Student: Which surface of the target, an acyl-CoA thioesterase from Cyanophyceae, does this minibinder cover?

Target: MSEEQQNQPQLPPTDAIDSPSTQLLENWYKYPVRVQPHHTDYAGIVWHGSYIAWMEEARVECLRSIGIQFADLVALGCDLPVVDLSVRYHRSLHLGLPAVVKARMAEVSGVRIKWDYIIESPDSQELYVTAKVTLVALDREKGKIMRQLPASVQDVLSRLSTGVRG

Starting binder: GDEALYELTIRAEIVESPDDPDRNDVYVFAVLRRLSPEPDLDVLGAPTLDEVLEAALRIGDRLPESLNSRVFLYAALAN

Structure prediction before any mutation:
């Protein structure tokens, strides 16, 4: 008799009582932003670097919400640089408008962590950007790709997999 | 909204330098591809060639110094 858990249910339904932890149960972490002048070009259109910065911010806040503080990784000598980035531009976003950056850890493969992103209007009616970003764990002291993720990170990631895993 | 106008891809490949075990060679490939045959009033929202180059450079600049990297940068525009 095997112990494998097969096809377990998806994340639990969202509860309207709401704490930030309820957002994790929906698979997407939501990071609201509002376009400021420094996010835009001279025509008031968000330039690509702003999207990248917002995605990084959303990723850091998502990790914090599940107990992984970026400063703790740095203290352990673990860097997570971006090594693969794919960004699809659907529609321009303009000065003064609000948007939501949705971030989700899509896959962990060894020392690589893949993130999915959607940037859309708060009512989800306008799609601006979709993206995929891959990070790799690098040992800052040795200057080499790590052999495995730090144990504290692996523990947190296994809890996320358990929440999605059947 | 279902159709993307442009796609930017950047990939960094980190390998140990063949002639120096204390250095890494990092190859950064950046491609901006037009996906829609004809939009496009919103083209101003896509990265320019300069922004593609800057994004690729930033990937290399964000690598830690301990990687002791020599960075090779390749960028292209495609249809």
């Amino acid at each position: 008799m095997s112990e494998e858990q097969q096809n377990q249910p998806q994340l639990p339904p969202t509860d309207a009582i709401d704490s930030p932890s309820t957002q994790l149960l929906e698979n997407w972490y939501k990071y609201p932003v509002r376009v400021q002048p420094h996010h835009t070009d001279y025509a008031g259109i968000v330039w690509h670097g702003s999207y990248i910065a917002w995605m990084e911010e959303a990723r850091v806040e998502c990790l914090r919400s599940i107990g992984i503080q970026f400063a703790d990784l740095v203290a352990l000598g673990c860097d997570l640089p971006v090594v693969d980035l794919s960004v699809r531009y659907h529609r321009s976003l303009h000065l003064g408008l609000p948007a939501v950056v949705k971030a989700r850890m899509a896959e962990v493969s060894g020392v690589r962590i893949k993130w999915d992103y959607i940037i859309e209007s708060p009512d989800s009616q306008e799609l601006y950007v979709t993206a995929k970003v891959t990070l790799v764990a690098l040992d800052r002291e040795k200057g080499k790709i790590m052999r495995q993720l730090p144990a504290s990170v692996q523990d947190v990631l296994s809890r996320l997999s358990t929440g999605v895993r059947g | 909204g279902d159709e993307a106008l442009y796609e930017l891809t950047i990939r960094a490949e980190i390998v140990e330098s063949p002639d120096d075990p204390d250095r890494n060679d990092v190859y950064v490939f950046a491609v901006l591809r037009r996906l829609s045959p004809e939009p496009d009033l919103d083209v101003l929202g896509a990265p320019t060639l300069d922004e593609v180059l800057e994004a690729a450079l930033r990937i290399g600049d964000r690598l830690p110094e301990s990687l002791n990297s020599r960075v090779f940068l390749y960028a292209a525009l495609a249809n």

Tutor: Its first strand pairs with the target's strand from Val83 to Tyr89, while its helix and loops cover the target's His48, Pro81, Val82 and Leu138. All structures and outcomes here are computed, and none has been tested experimentally.

Student: What does Asp2Asn + Tyr6Ala + Asn24Tyr + Leu63Ile do to the binder?

Tutor: It is predicted to bind better and becomes the best design so far. Asn2 gains a backbone hydrogen bond to the target's His90. Tyr24 trades a hydrogen bond to the target's Gly143 for contact with Lys144 and Ile145, whose aliphatic carbons may suit a ring. Ala6 and Ile63 keep their predecessors' contacts. No replacement can be credited alone.

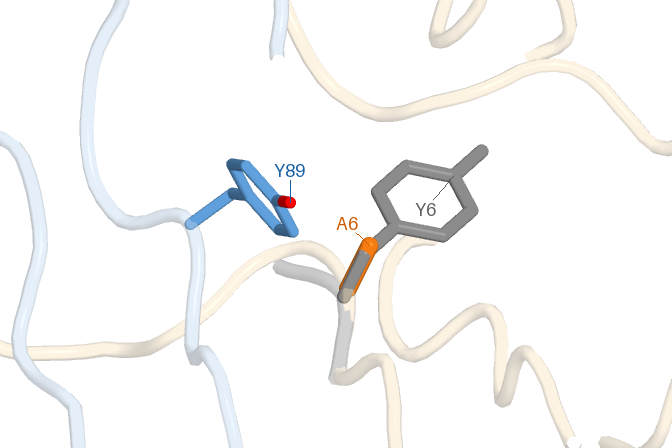
Tyr6Ala beside the target's Tyr89, with the old side chain gray, the new orange and target residues blue. The close-ups each come from a single predicted structure, whose polar contacts are dashed; the discussion ignores those that don't recur across predictions.

Student: Building on that, what about Glu3Val + Ile59Met + Asn68Leu?

Tutor: Computed binding goes down sharply. Met59 touches the target's Val82 and Val83 but loses Leu85, which branched isoleucine may fit better. Leu68 loses the backbone hydrogen bond to the target's Gly143, while position 3 stays peripheral.

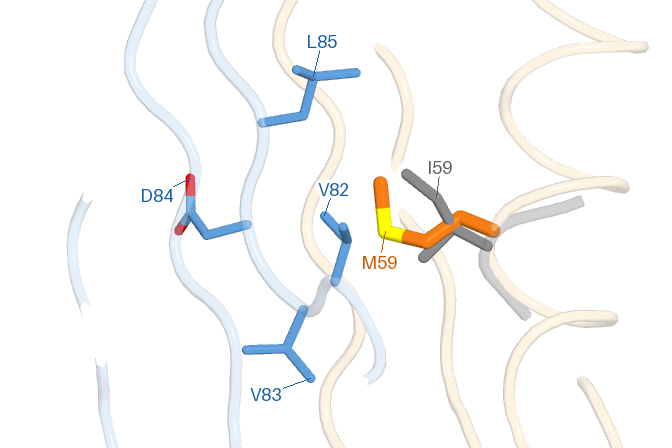
Ile59Met near the target's Val82, Val83, Asp84 and Leu85.

Student: And Glu7Tyr + Leu8Met + Arg62Asn + Glu65Leu?

Tutor: Predicted binding is weaker than for the best design so far. Tyr7 still lies against the target's Arg88 but, being neutral, cannot keep the salt bridge. That may outweigh new contacts from Met8 to the target's Leu85 and Val87, and from Leu65 to its Leu138.

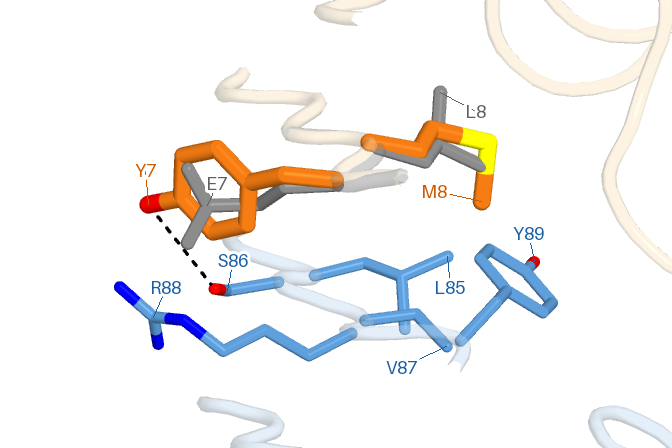
Leu8Met and Glu7Tyr along the target's Leu85 to Tyr89.

Student: How does Glu7Asn + Tyr24Phe + Leu67Tyr fare?

Tutor: It is expected to hurt badly. Asn7 hydrogen-bonds to the target's Ser86 and Val87 but gives up the salt bridge. Phe24 loses the target's Ile145. Leu67 nestles against the target's Leu138, Lys144 and Ile145, whereas Tyr67, perhaps too bulky, finds no lasting partner.

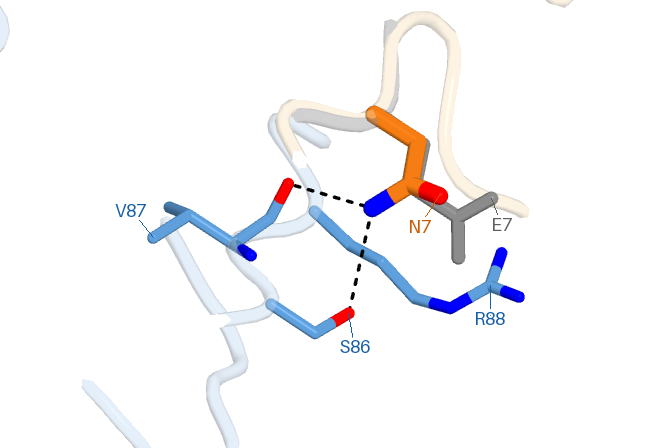
Glu7Asn with the target's Ser86, Val87 and Arg88.

Student: What happens with Ala6Ile + Val43Ser + Glu51Ala + Asn68His?

Tutor: This candidate is predicted to bind much worse. Short Ala51 hardly reaches the target's His48, which glutamate rests against, and His68 loses the backbone bond to its Gly143. Ile6 preserves the pairing with the target's Tyr89, and Ser43 stays marginal.

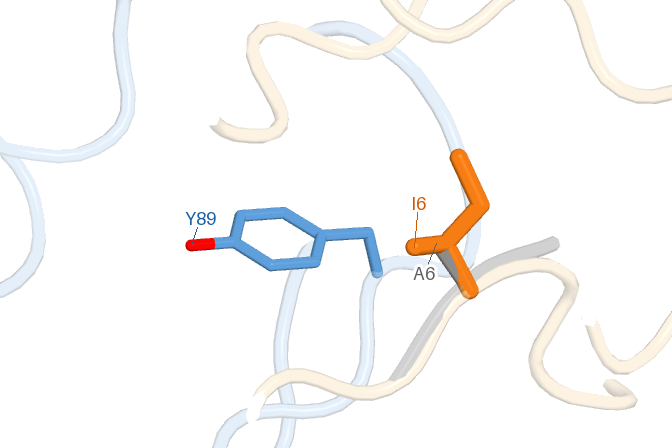
Ala6Ile next to the target's Tyr89.

Student: What about Asn2Tyr + Thr9Trp + Arg11Ile + Leu67Asn?

Tutor: Computed binding goes down. Tyr2 adds contacts with the target's Arg91 and Gln125 to Leu127, and Trp9 and Ile11 reach its Asp84. But polar Asn67 abandons leucine's hydrophobic site, and neighboring Ser66 lets go of the target's Asp79 and Leu138, plausibly the greater cost.

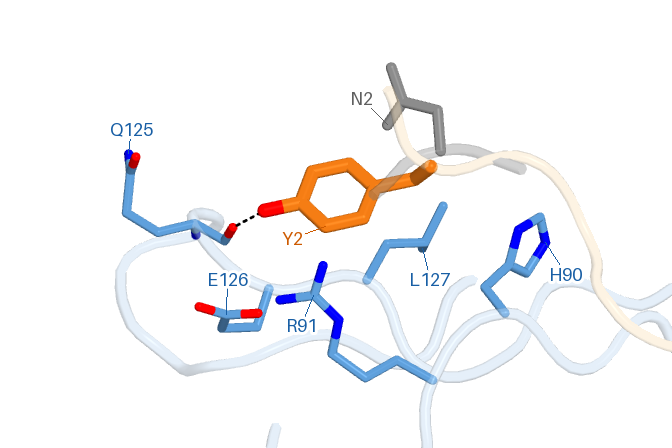
Asn2Tyr among the target's His90, Arg91, Gln125, Glu126 and Leu127.

Student: And Asp42Arg + Val43Ala + Leu73Val?

Tutor: Predicted binding is stronger, making this the best design so far. Arg42 only grazes the target's Asp41 and Ile45, Ala43 remains marginal, and Val73 makes no stable contact. The binder's Asn2 gains the target's Leu127, but that also happens in losing candidates. Swapping a negative charge for a positive one near Asp41 might help; the contacts do not explain the gain.

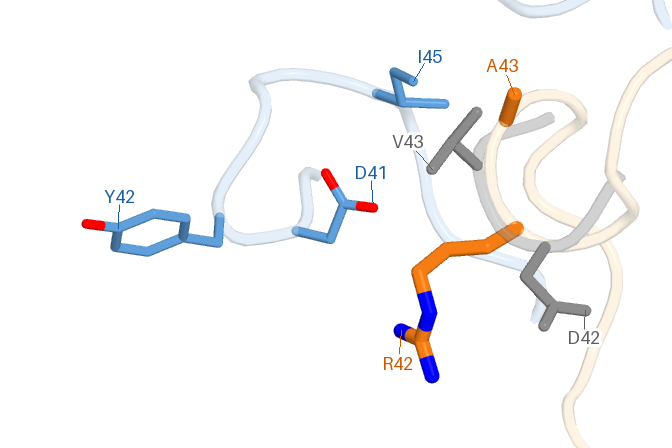
Val43Ala and Asp42Arg near the target's Asp41, Tyr42 and Ile45.

Student: With those carried forward, what does Ala4Pro + Ala55Asp + Leu67Met do?

Tutor: It is expected to hurt. Pro4 touches the target's His90 without alanine's backbone bond. Asp55 hydrogen-bonds to the target's His48, but the binder's Glu51 loses that residue and Ile59 loses the target's Leu85, suggesting a displaced helix. Met67 keeps the target's Leu138 while exchanging Lys144 for Gly143.

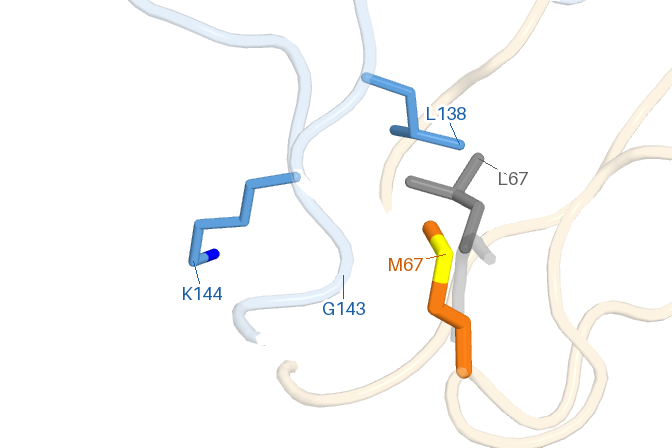
Leu67Met by the target's Leu138, Gly143 and Lys144, with the old binder overlaid on the new pose.

Student: How about Ala4Asn + Pro47Asn + Ile63Tyr?

Tutor: The candidate is predicted to bind worse. Asn47 forfeits proline's contacts with the target's His48 and Tyr89, rings that probably suit a compact nonpolar neighbor. Asn4 slips away from the target's Arg88. Tyr63 adds the target's Leu138 and a hydrogen bond to its Val82 backbone, apparently without compensating.

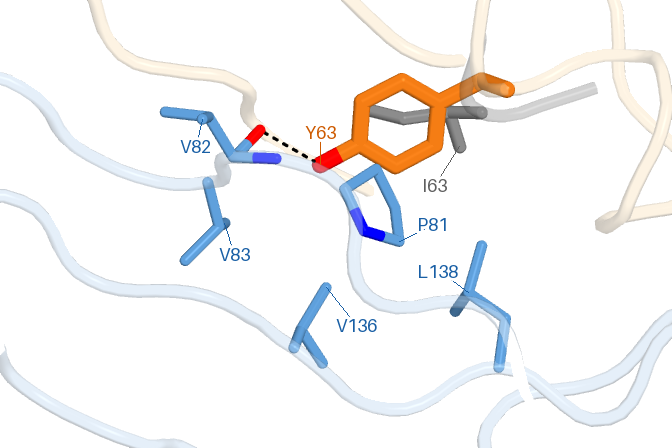
Ile63Tyr with the target's Pro81, Val82, Val83, Val136 and Leu138.

Student: And Ala55Met + Ile59Glu + Ile63Thr?

Tutor: Predicted binding is far weaker. Met55 reaches the target's His48 and Ile52, but Glu59 largely leaves its Val82 and Leu85, and Thr63 loses its Pro81. A charge and a small polar group are likely poor partners for this greasy patch.

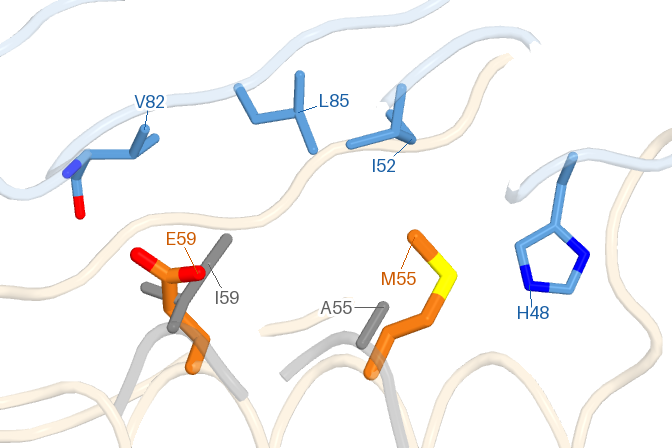
Ile59Glu and Ala55Met facing the target's His48, Ile52, Val82 and Leu85.

Student: What comes of Leu5Met + Arg42Tyr + Ala46Phe + Glu65Asp?

Tutor: Computed binding drops. Met5 gains the target's His90, while positions 42 and 65 contribute little before or after. Phe46 retains the target's Tyr89, but the binder's Ala6 and Pro47 lose it, so the larger ring may crowd them out.

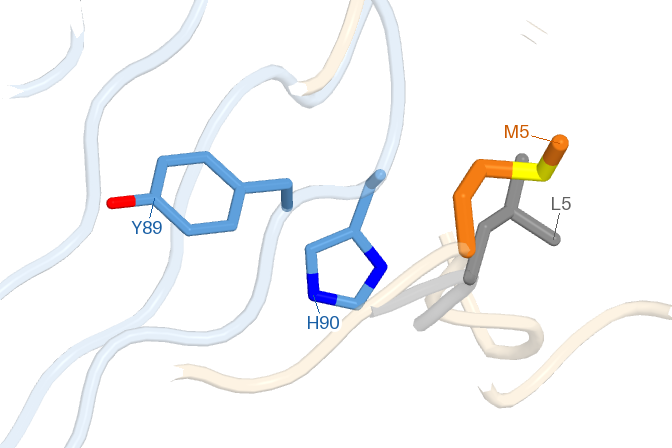
Leu5Met beside the target's Tyr89 and His90.

Student: What about Ala4Pro + Tyr27Phe + Arg42Pro?

Tutor: Predicted binding is about the same, so the best design so far stays. Pro4 rests on the target's Arg88 and His90, Phe27 has no steady partner, and Pro42 merely brushes its Ile45. Neither alanine's backbone bond nor arginine's charge seems essential.

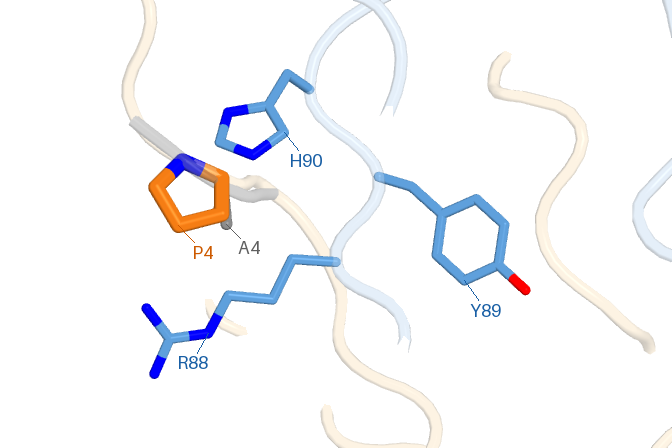
Ala4Pro with the target's Arg88, Tyr89 and His90.

Student: And Ala43Pro + Ala46Gly + Ser66Pro + Leu67Ala?

Tutor: That is expected to hurt greatly. Pro66 lacks serine's hydroxyl and loses the hydrogen bond to the target's Asp79. Ala67 no longer reaches its Leu138 or Lys144, and Gly46 scarcely meets its Tyr89. Pro43's new backbone bond to the target's Ser92 appears insufficient.

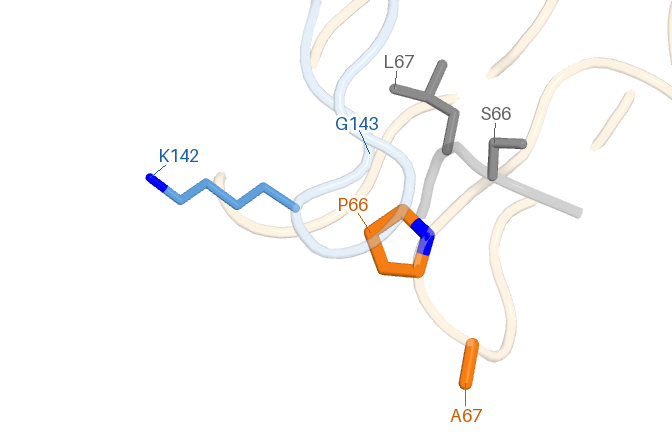
Ser66Pro and Leu67Ala near the target's Lys142 and Gly143, with the old binder overlaid on the new pose.

Student: How does Glu7Leu + Ile10Glu + Tyr24Phe turn out?

Tutor: It is predicted to bind far worse, with no reliable placement on the target, so its contacts are unknown. Leu7 cannot form a salt bridge with the target's Arg88, and Glu10 would put a charge where isoleucine meets its Leu85. Either could unsettle the strand pairing.

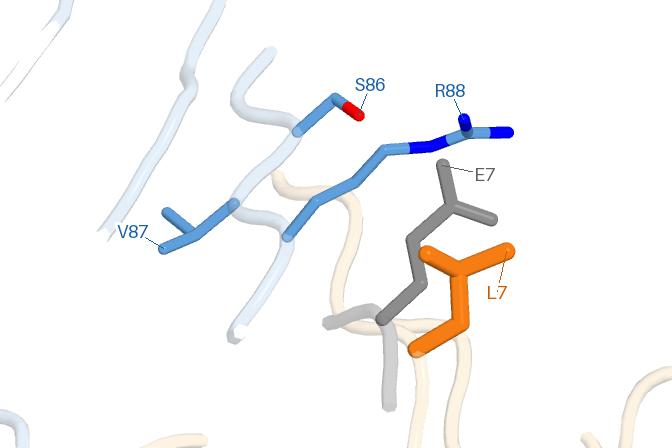
Glu7Leu by the target's Ser86, Val87 and Arg88, with the variant overlaid on the earlier design's pose.

Student: And Ala4Pro + Thr9Ser + Asn68Pro + Leu77Gln?

Tutor: Computed binding is essentially unchanged. Pro4 behaves as before, Ser9 loosens contact with the target's Ser86, and Gln77 has no steady partner. Pro68 touches the target's Gly143 without the backbone bond, so losing that bond alone probably does not explain the Leu68 and His68 results.

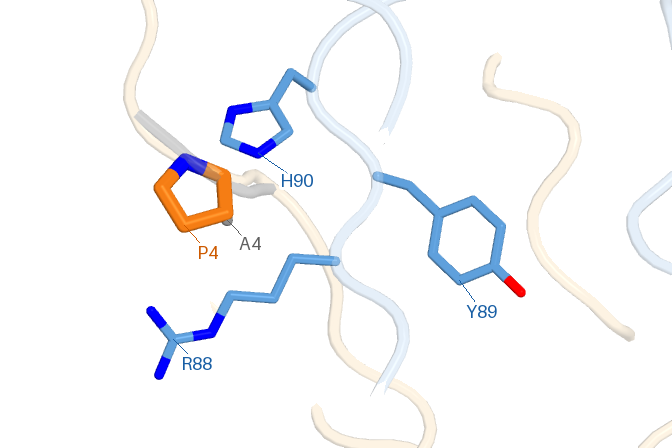
Ala4Pro alongside the target's Arg88, Tyr89 and His90.

Student: Which design is best overall?

Tutor: The one carrying Asp2Asn + Tyr6Ala + Asn24Tyr + Asp42Arg + Val43Ala + Leu63Ile + Leu73Val, predicted to bind better than the start, with a confidently modeled interface.

Final binder: GNEALAELTIRAEIVESPDDPDRYDVYVFAVLRRLSPEPDLRALGAPTLDEVLEAALRIGDRIPESLNSRVFVYAALAN

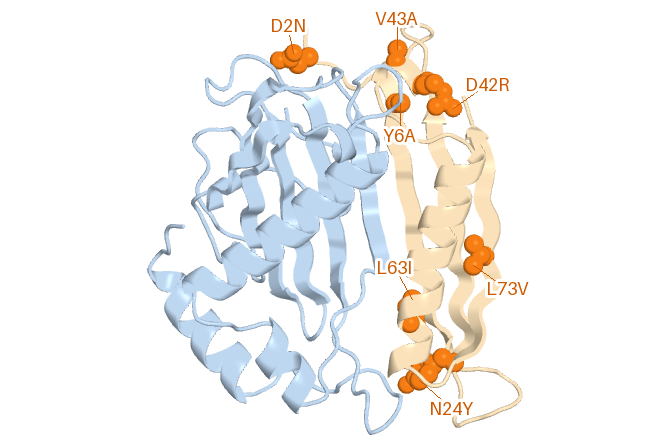
The final complex, with the target pale blue, the binder pale orange and side chains differing from the start as orange spheres.

Student: What does this target want from a binder?

Tutor: Replacements come in groups, so individual preferences are inferred. The predictions favor binder residues 5 to 12 pairing with the target's Val83 to Tyr89, with acidic Glu7 facing Arg88. They favor branched hydrophobic side chains at binder positions 10, 59, 63 and 67, covering the target's Leu85, Val82, Pro81 and Leu138. On the binder, they also favor compact Ala46 and Pro47 at the target's Tyr89, Glu51 at His48, Ser66's hydroxyl at Asp79, and Tyr24 at Lys144 and Ile145. They disfavor neutralizing Glu7, putting polar groups on the hydrophobic patch, and trading these contacts for extra ones at the edges.